Side-chain replacements in a minibinder against a TlpA family reductase

The target is a TlpA family protein disulfide reductase from Burkholderiales: MSESRRRLLQAGLGSLLLPAGPQVQAAPATPPRPEPLARGERVHWPQQPLALLDGSLLDLQALRDQAVVLVFWASYCPFCRRHNPNVQALHRAAAGKPLRVLTASFDRPEAARAYLRQNQYDFPVTLEAKRLAPLFSTRDVLPLTVVVDRGGRLREVIPGEMFAEDVAELIRHADRPA

The starting design is a 72-residue helical minibinder: MTEEQKEYLELFKKYEKLYNRREKEARERPGSKSLKALKKELKELKEELAEKQKDEEFREEVNKIYKEVEKE

In silico complex, binder last:
Amino acid sequence: MSESRRRLLQAGLGSLLLPAGPQVQAAPATPPRPEPLARGERVHWPQQPLALLDGSLLDLQALRDQAVVLVFWASYCPFCRRHNPNVQALHRAAAGKPLRVLTASFDRPEAARAYLRQNQYDFPVTLEAKRLAPLFSTRDVLPLTVVVDRGGRLREVIPGEMFAEDVAELIRHADRPA
Amino acid sequence: MTEEQKEYLELFKKYEKLYNRREKEARERPGSKSLKALKKELKELKEELAEKQKDEEFREEVNKIYKEVEKE
């Protein structure tokens, strides 16, 4: 049980209160929603390696002493289209440093491949955005930028478009040892 | 178009105008107080936009509508 349970996301219903009559409270309306990680908590990546769009596998569980900048996007999202050149620049700047750019697209494979080709992006892409996004946010906002530090702890969850200079500054997480 | 979609698209247009103004200010007067004020206002509008994005389907629908309106 997470120590950081948020009261606002309680799935259970309040008490069933009826005067003198039977309780008229339906069974709990929805199953409990997973609570996203809080800043500072250790990220527990999926055990199986992520399939990337280029056919390779990425084992996030095996990463050691590498920060991860994870960006969620979709090709139909105008904020993402404007944001992604900055993500590409960060990916290039991270070469040889202990920071890895990873992205997760909500697109179907064909749309994601076409988008990458049209824009000549070579940042890594997984199509498992629906599985990954709930780990970090209950909000369905794109783009979403998640930063995990070199020790595997969640440092940033940034909903919506970031300015170019703020994306570039994420490189600083390469300089903070575990 | 639903009323929620209309509200979202009006806010989106307001955000885009302010974003473009911020981009110009950043080029011409980096570090200015007016740039800091623009960034703060954009952050607030971004939060409003985020609150109106209910799910993936809503997001896809408004983006399609926005593309059609933008052509006009």

The target site includes Tyr76 to Arg82, the loop around Val141, and Pro159 to Glu165. Binder helix 1 lies against Phe79, Arg82 and Phe163, helix 2 runs past Phe163, Pro159 and Val141, and helix 3 reaches Asp140 and Tyr76. All structures and binding outcomes here come from computation, with nothing measured. Each round alters the reference, the best design so far, and is compared with it.

Round 1, R22A+K46E, decreases predicted affinity. In helix 1, Ala22 still touches target Phe163 but loses arginine's salt bridge to Glu165. In helix 2, Lys46 hydrogen-bonds to the target backbone at Pro159 and Glu161; glutamate keeps only the latter bond and brings negative charge close to Glu161. The pose shifts, and either replacement could be responsible.

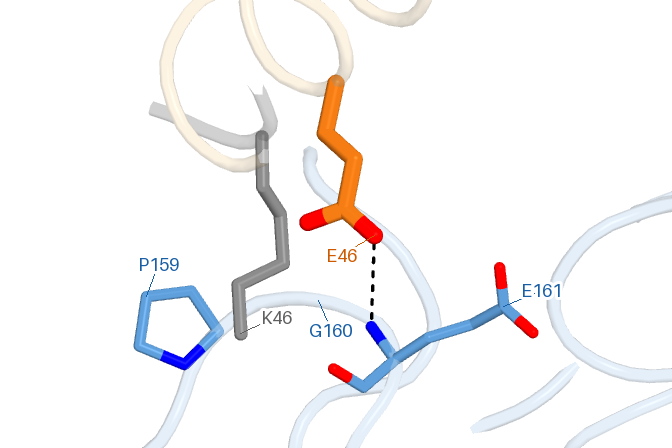
K46E beside target Pro159, Gly160 and Glu161, with the old side chain gray, the new one orange and target residues blue. Here and below, any dashes link polar atoms that lie close in one sampled model; the text goes by what most predictions agree on, which may be fewer bonds.

Round 2, E16Y+E47D, is predicted to be strongly deleterious. Binder Glu16 and Glu47 form salt bridges with target Arg82 and Arg139. Tyrosine removes one charge and aspartate shortens the other's reach, which may explain why no reliable complex emerges.

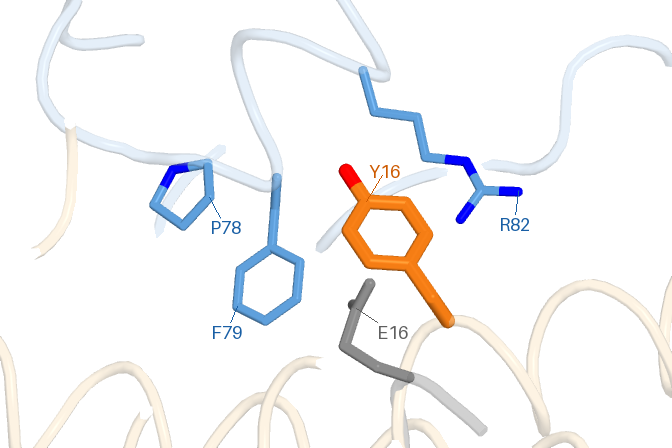
E16Y near target Pro78, Phe79 and Arg82.

In round 3, F12I+R22G+K39I comes out far behind in the prediction, with no dependable binding mode. The reference packs Phe12 against target Pro78 and Phe79, and Arg22 and Lys39 against Phe163. Both patches probably suffer, and glycine may also loosen helix 1.

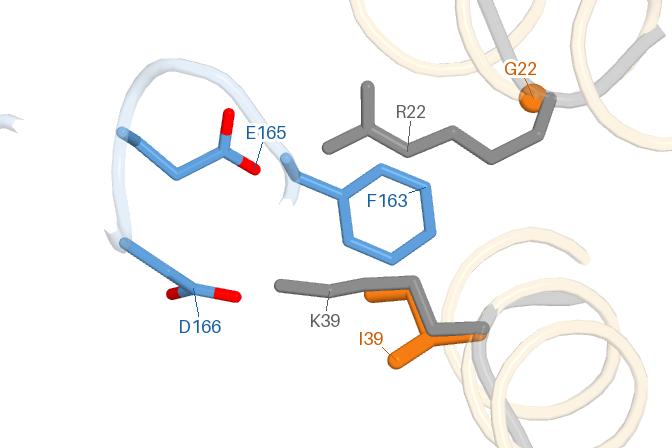
K39I and R22G, overlaid on the reference pose, with target Phe163, Glu165 and Asp166.

Round 4, Y15Q+K46N, is predicted to bind much more weakly, and its placement is uncertain. Glutamine removes the binder ring lying against target Phe79, while asparagine is probably too short to reproduce lysine's bonds to the backbone around Gly160.

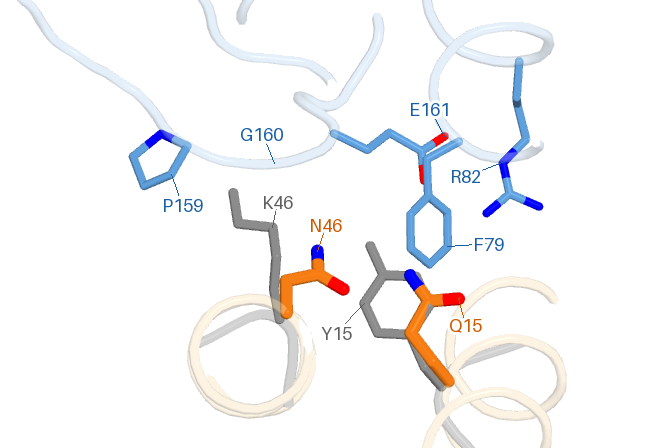
Y15Q and K46N, overlaid on the reference pose, with target Phe79, Arg82 and Pro159 to Glu161.

Round 5 combines K46I+A50P+E60H and is predicted to be severely damaging. No convincing complex forms. Isoleucine cannot make lysine's side-chain hydrogen bonds, and proline likely distorts helix 2 where Ala50 meets target Val141. Binder Glu60 only grazes target Tyr76, so it seems the least likely cause.

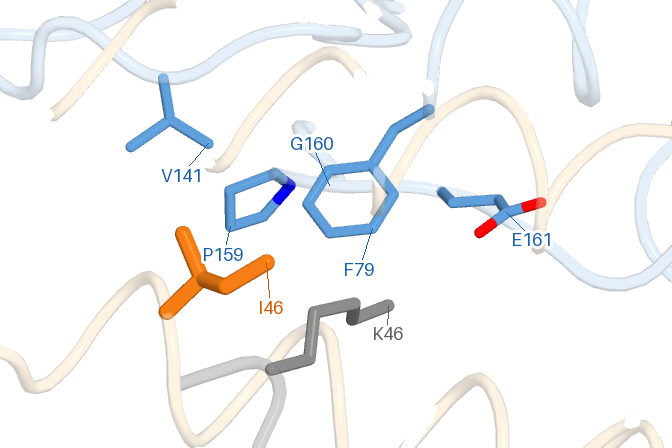
K46I, overlaid on the reference pose, with target Phe79, Val141 and Pro159 to Glu161.

With F12Y+A50L in round 6, predicted affinity increases. Tyr12 keeps phenylalanine's packing on target Pro78 and Phe79, while Leu50 extends beyond Val141 to Pro159, plausibly filling a hydrophobic space that alanine leaves open. The pose shifts, bringing binder Tyr66 onto Phe79 and breaking the salt bridges from Glu47 and Glu56 to target Arg139 and Lys130. Both replacements enter the reference.

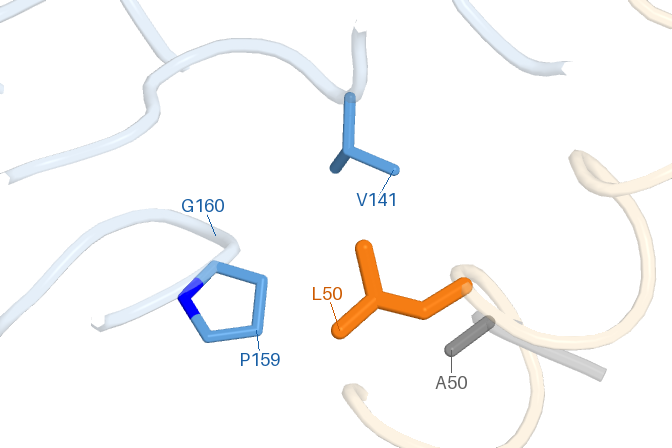
A50L, with the two designs superposed, beside target Val141, Pro159 and Gly160.

Round 7, R22H+L50A, sharply decreases predicted affinity and leaves the pose unresolved. Histidine replaces the arginine that contacts target Phe163 and Glu165, and alanine gives up leucine's reach to Pro159. The starting design docks with Ala50, so that reversal alone may not explain the whole loss.

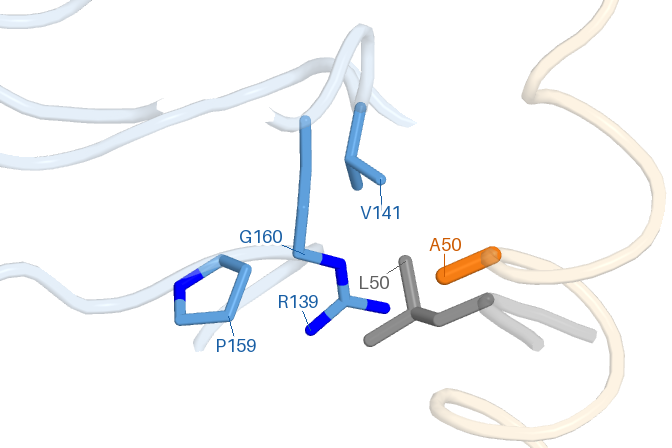
L50A near target Arg139, Val141, Pro159 and Gly160.

Round 8, E4K+L50I, is predicted to be neutral, and the reference stands. Binder position 4 has no persistent target contact with either charge. Ile50 covers target Val141 and Pro159 as leucine does, suggesting that hydrophobic bulk matters more here than exact branching.

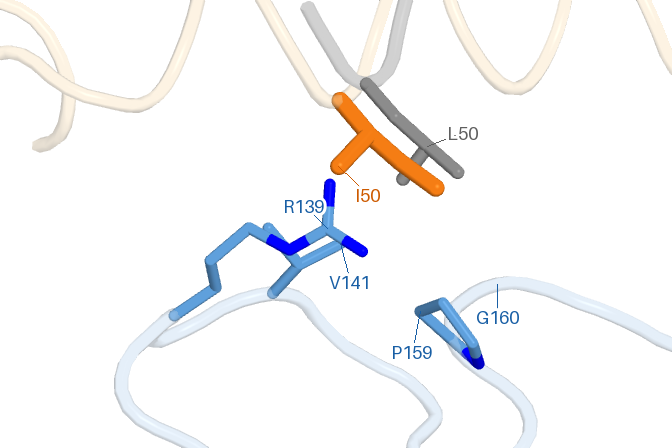
L50I near target Arg139, Val141, Pro159 and Gly160.

In round 9, Y19K+E70Y falls far behind in the prediction and yields no trustworthy pose. Binder Tyr19 spans target Arg82, Glu161 and Phe163; lysine lacks its broad face and would put positive charge near Arg82. In helix 3, Tyr70 cannot retain glutamate's salt bridge to target Arg81. The two effects cannot be separated.

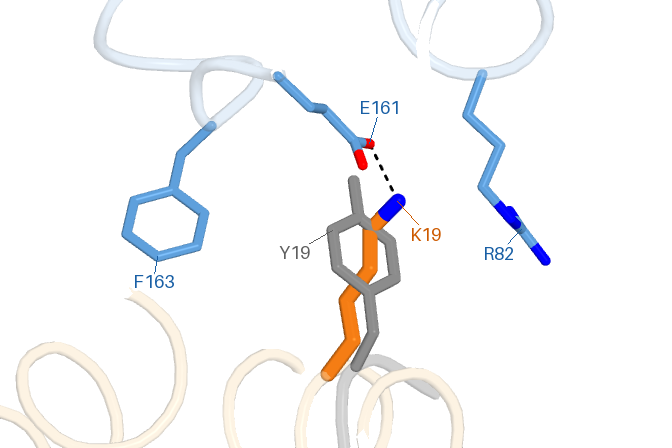
Y19K among target Arg82, Glu161 and Phe163.

Round 10, Q53E+R59F, leaves predicted affinity about the same. Binder position 53, previously without a stable contact, now touches target Val141 and hydrogen-bonds to the Leu142 backbone. Phe59 exchanges arginine's like-charge approach to Arg139 for packing on Tyr76 and Pro78. However, the pose shifts and binder Asn63 and Tyr66 lose their packing, perhaps cancelling the gains. Neither replacement is kept.

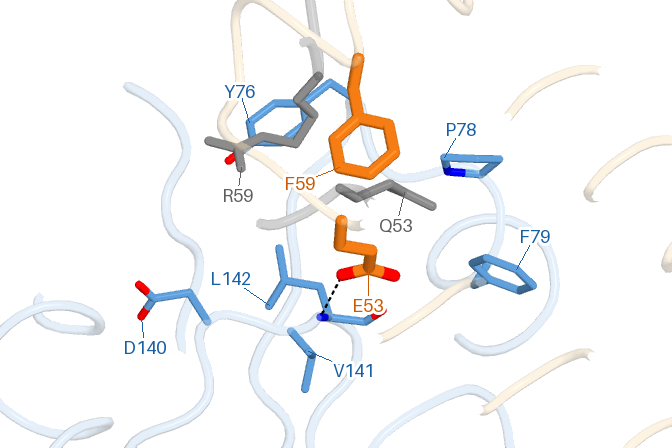
R59F and Q53E, with the two designs superposed, near target Tyr76, Pro78, Phe79 and Asp140 to Leu142.

Round 11, E60K+N63D+E70L, is predicted to be highly advantageous. Asp63 keeps asparagine's packing on target Tyr76 and adds a hydrogen bond to it. Leu70 trades the Arg81 salt bridge for packing on Tyr76, Pro78 and Arg81, and binder Lys67 also settles onto Tyr76. Position 60 makes no lasting contact before or after. Helix 3 appears better seated around the target tyrosine, though no single replacement can take the credit. All three are carried forward.

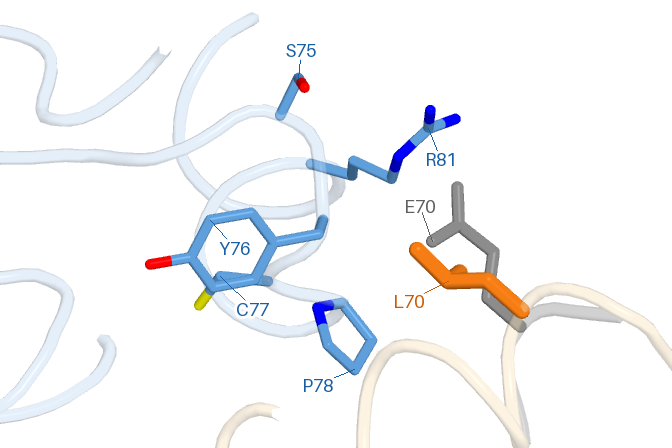
E70L, with the two designs superposed, beside target Ser75 to Pro78 and Arg81.

Round 12, K46R+L50A, is predicted to bind far more weakly. Arg46 keeps the bond to the target Glu161 backbone but loses the one to Pro159. Ala50 retains only Val141, dropping the Pro159 packing and a backbone hydrogen bond to Arg139. Both replacements thus let go of Pro159, and in the shifted pose binder Tyr66 and Lys67 lose contacts too.

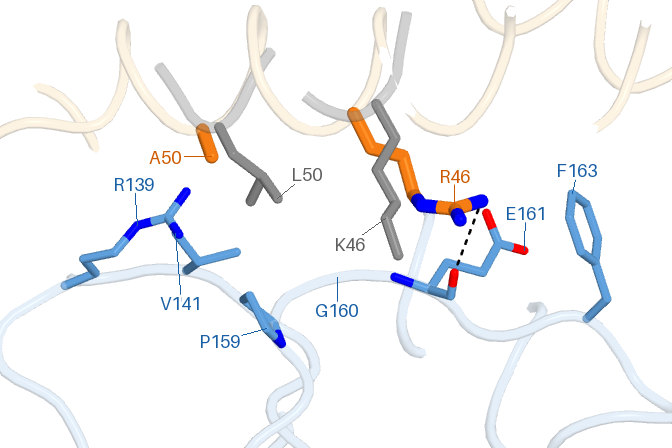
K46R and L50A with target Arg139, Val141, Pro159 to Glu161 and Phe163.

For Y19I+L70E in round 13, predicted affinity decreases steeply. Ile19 reaches only target Phe163, whereas tyrosine also covers Arg82 and Glu161. Glu70 gives up leucine's packing without recovering its earlier salt bridge to Arg81. The loss of contact at two separate patches is the likely explanation.

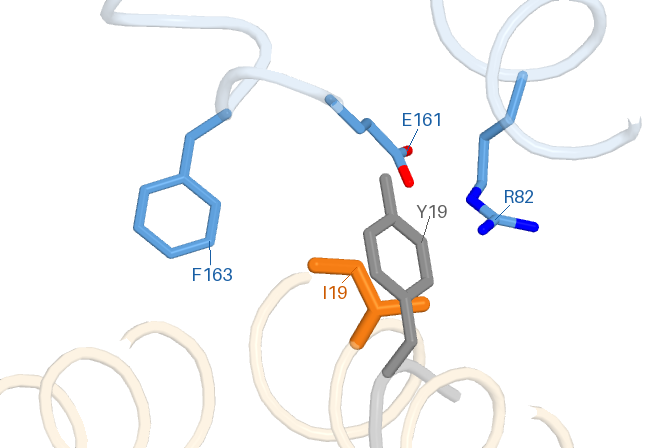
Y19I among target Arg82, Glu161 and Phe163.

Round 14, R22Y+L35V, is predicted to be beneficial and becomes the reference. Tyr22 stays against target Phe163 and forgoes the Glu165 salt bridge. A large ring may suit Phe163 better than arginine or the smaller residues tried here. Binder position 35 has no regular target contact as leucine or valine, but an indirect contribution remains possible.

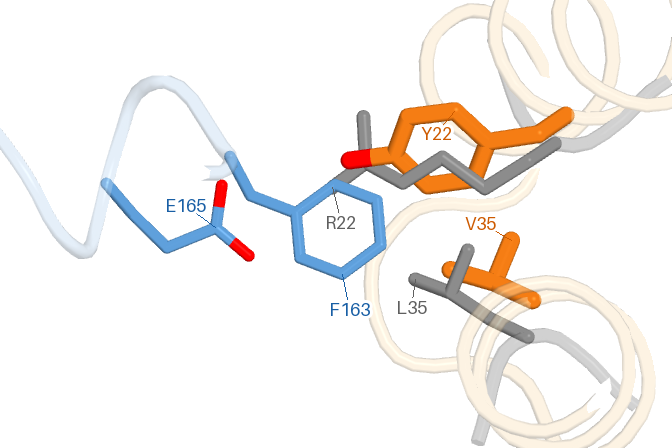
R22Y and L35V, shown with target Phe163 and Glu165.

Round 15, K43F+Q53L+L70R, is predicted to be tolerated, with no clear gain, and is not kept. Phe43 loses lysine's contact with target Phe163, while Leu53 touches Val141 as glutamine does. Arg70 preserves packing on Tyr76 and Arg81 despite the like charge, so this position apparently need not be strictly hydrophobic.

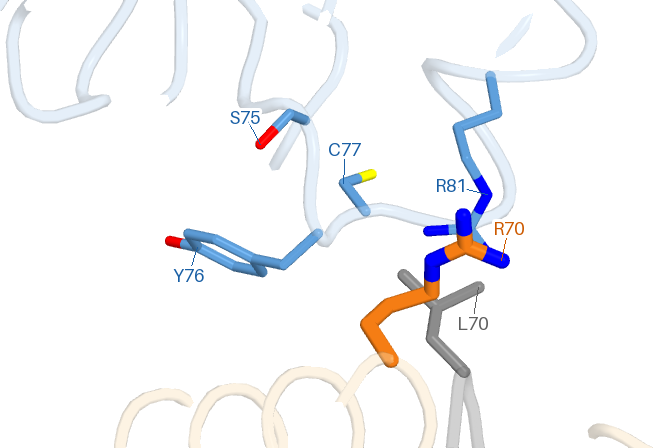
L70R beside target Ser75, Tyr76, Cys77 and Arg81.

In round 16, Y15E+K67F comes out behind in the prediction. Binder Tyr15 packs on target Phe79 and hydrogen-bonds to Glu161; glutamate loses both interactions and sits near Glu161's negative charge. It pairs with target Arg82, but binder Glu16 loses its own bridge there as the pose shifts. Phe67 adds Arg81 to lysine's Tyr76 contact, evidently without rescuing the pair.

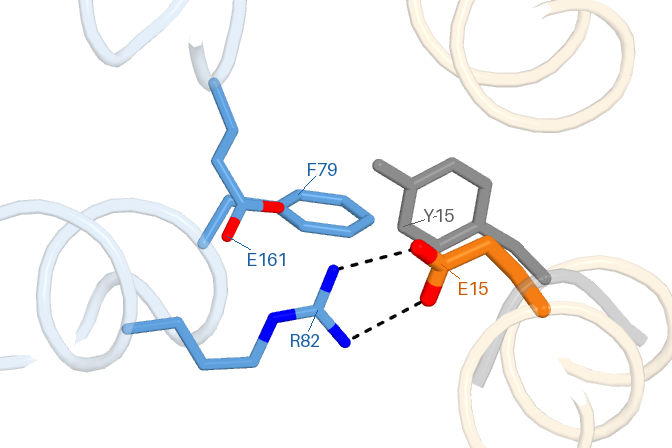
Y15E among target Phe79, Arg82 and Glu161.

The best design is the round 14 reference, F12Y+R22Y+L35V+A50L+E60K+N63D+E70L, which has a confidently modelled interface and is predicted to bind much more tightly than the start: MTEEQKEYLELYKKYEKLYNRYEKEARERPGSKSVKALKKELKELKEELLEKQKDEEFRKEVDKIYKEVLKE

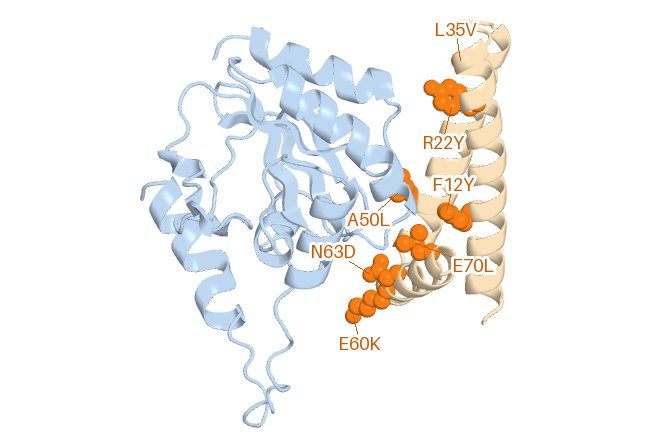
The final complex, with the target pale blue, the binder pale orange and side chains that differ from the start as orange spheres.

For this target, the predictions favor broad packing supported by a few well-placed polar groups, although every round changes several residues and individual preferences remain inferences. Helix 1 does best with aromatic side chains: Tyr12 and Tyr15 against target Phe79, Tyr19 across Arg82, Glu161 and Phe163, and Tyr22 on Phe163, alongside Glu16 pairing with Arg82. Helix 2 favors Lys46 bonding to the target Pro159 backbone, and leucine or isoleucine at 50 covering Val141 and Pro159. On helix 3, the preferred arrangement surrounds target Tyr76 with a hydrogen-bonding Asp63, Lys67, and a side chain at 70 that packs, such as leucine or arginine.

The predictions argue against removing the helix 1 rings, replacing Lys46 even with arginine, shrinking position 50, placing acids near target Glu161, and putting glycine or proline into the contact helices. Salt bridges need not all be preserved, since those from binder positions 22, 47, 56 and 70 are lost as predicted affinity rises.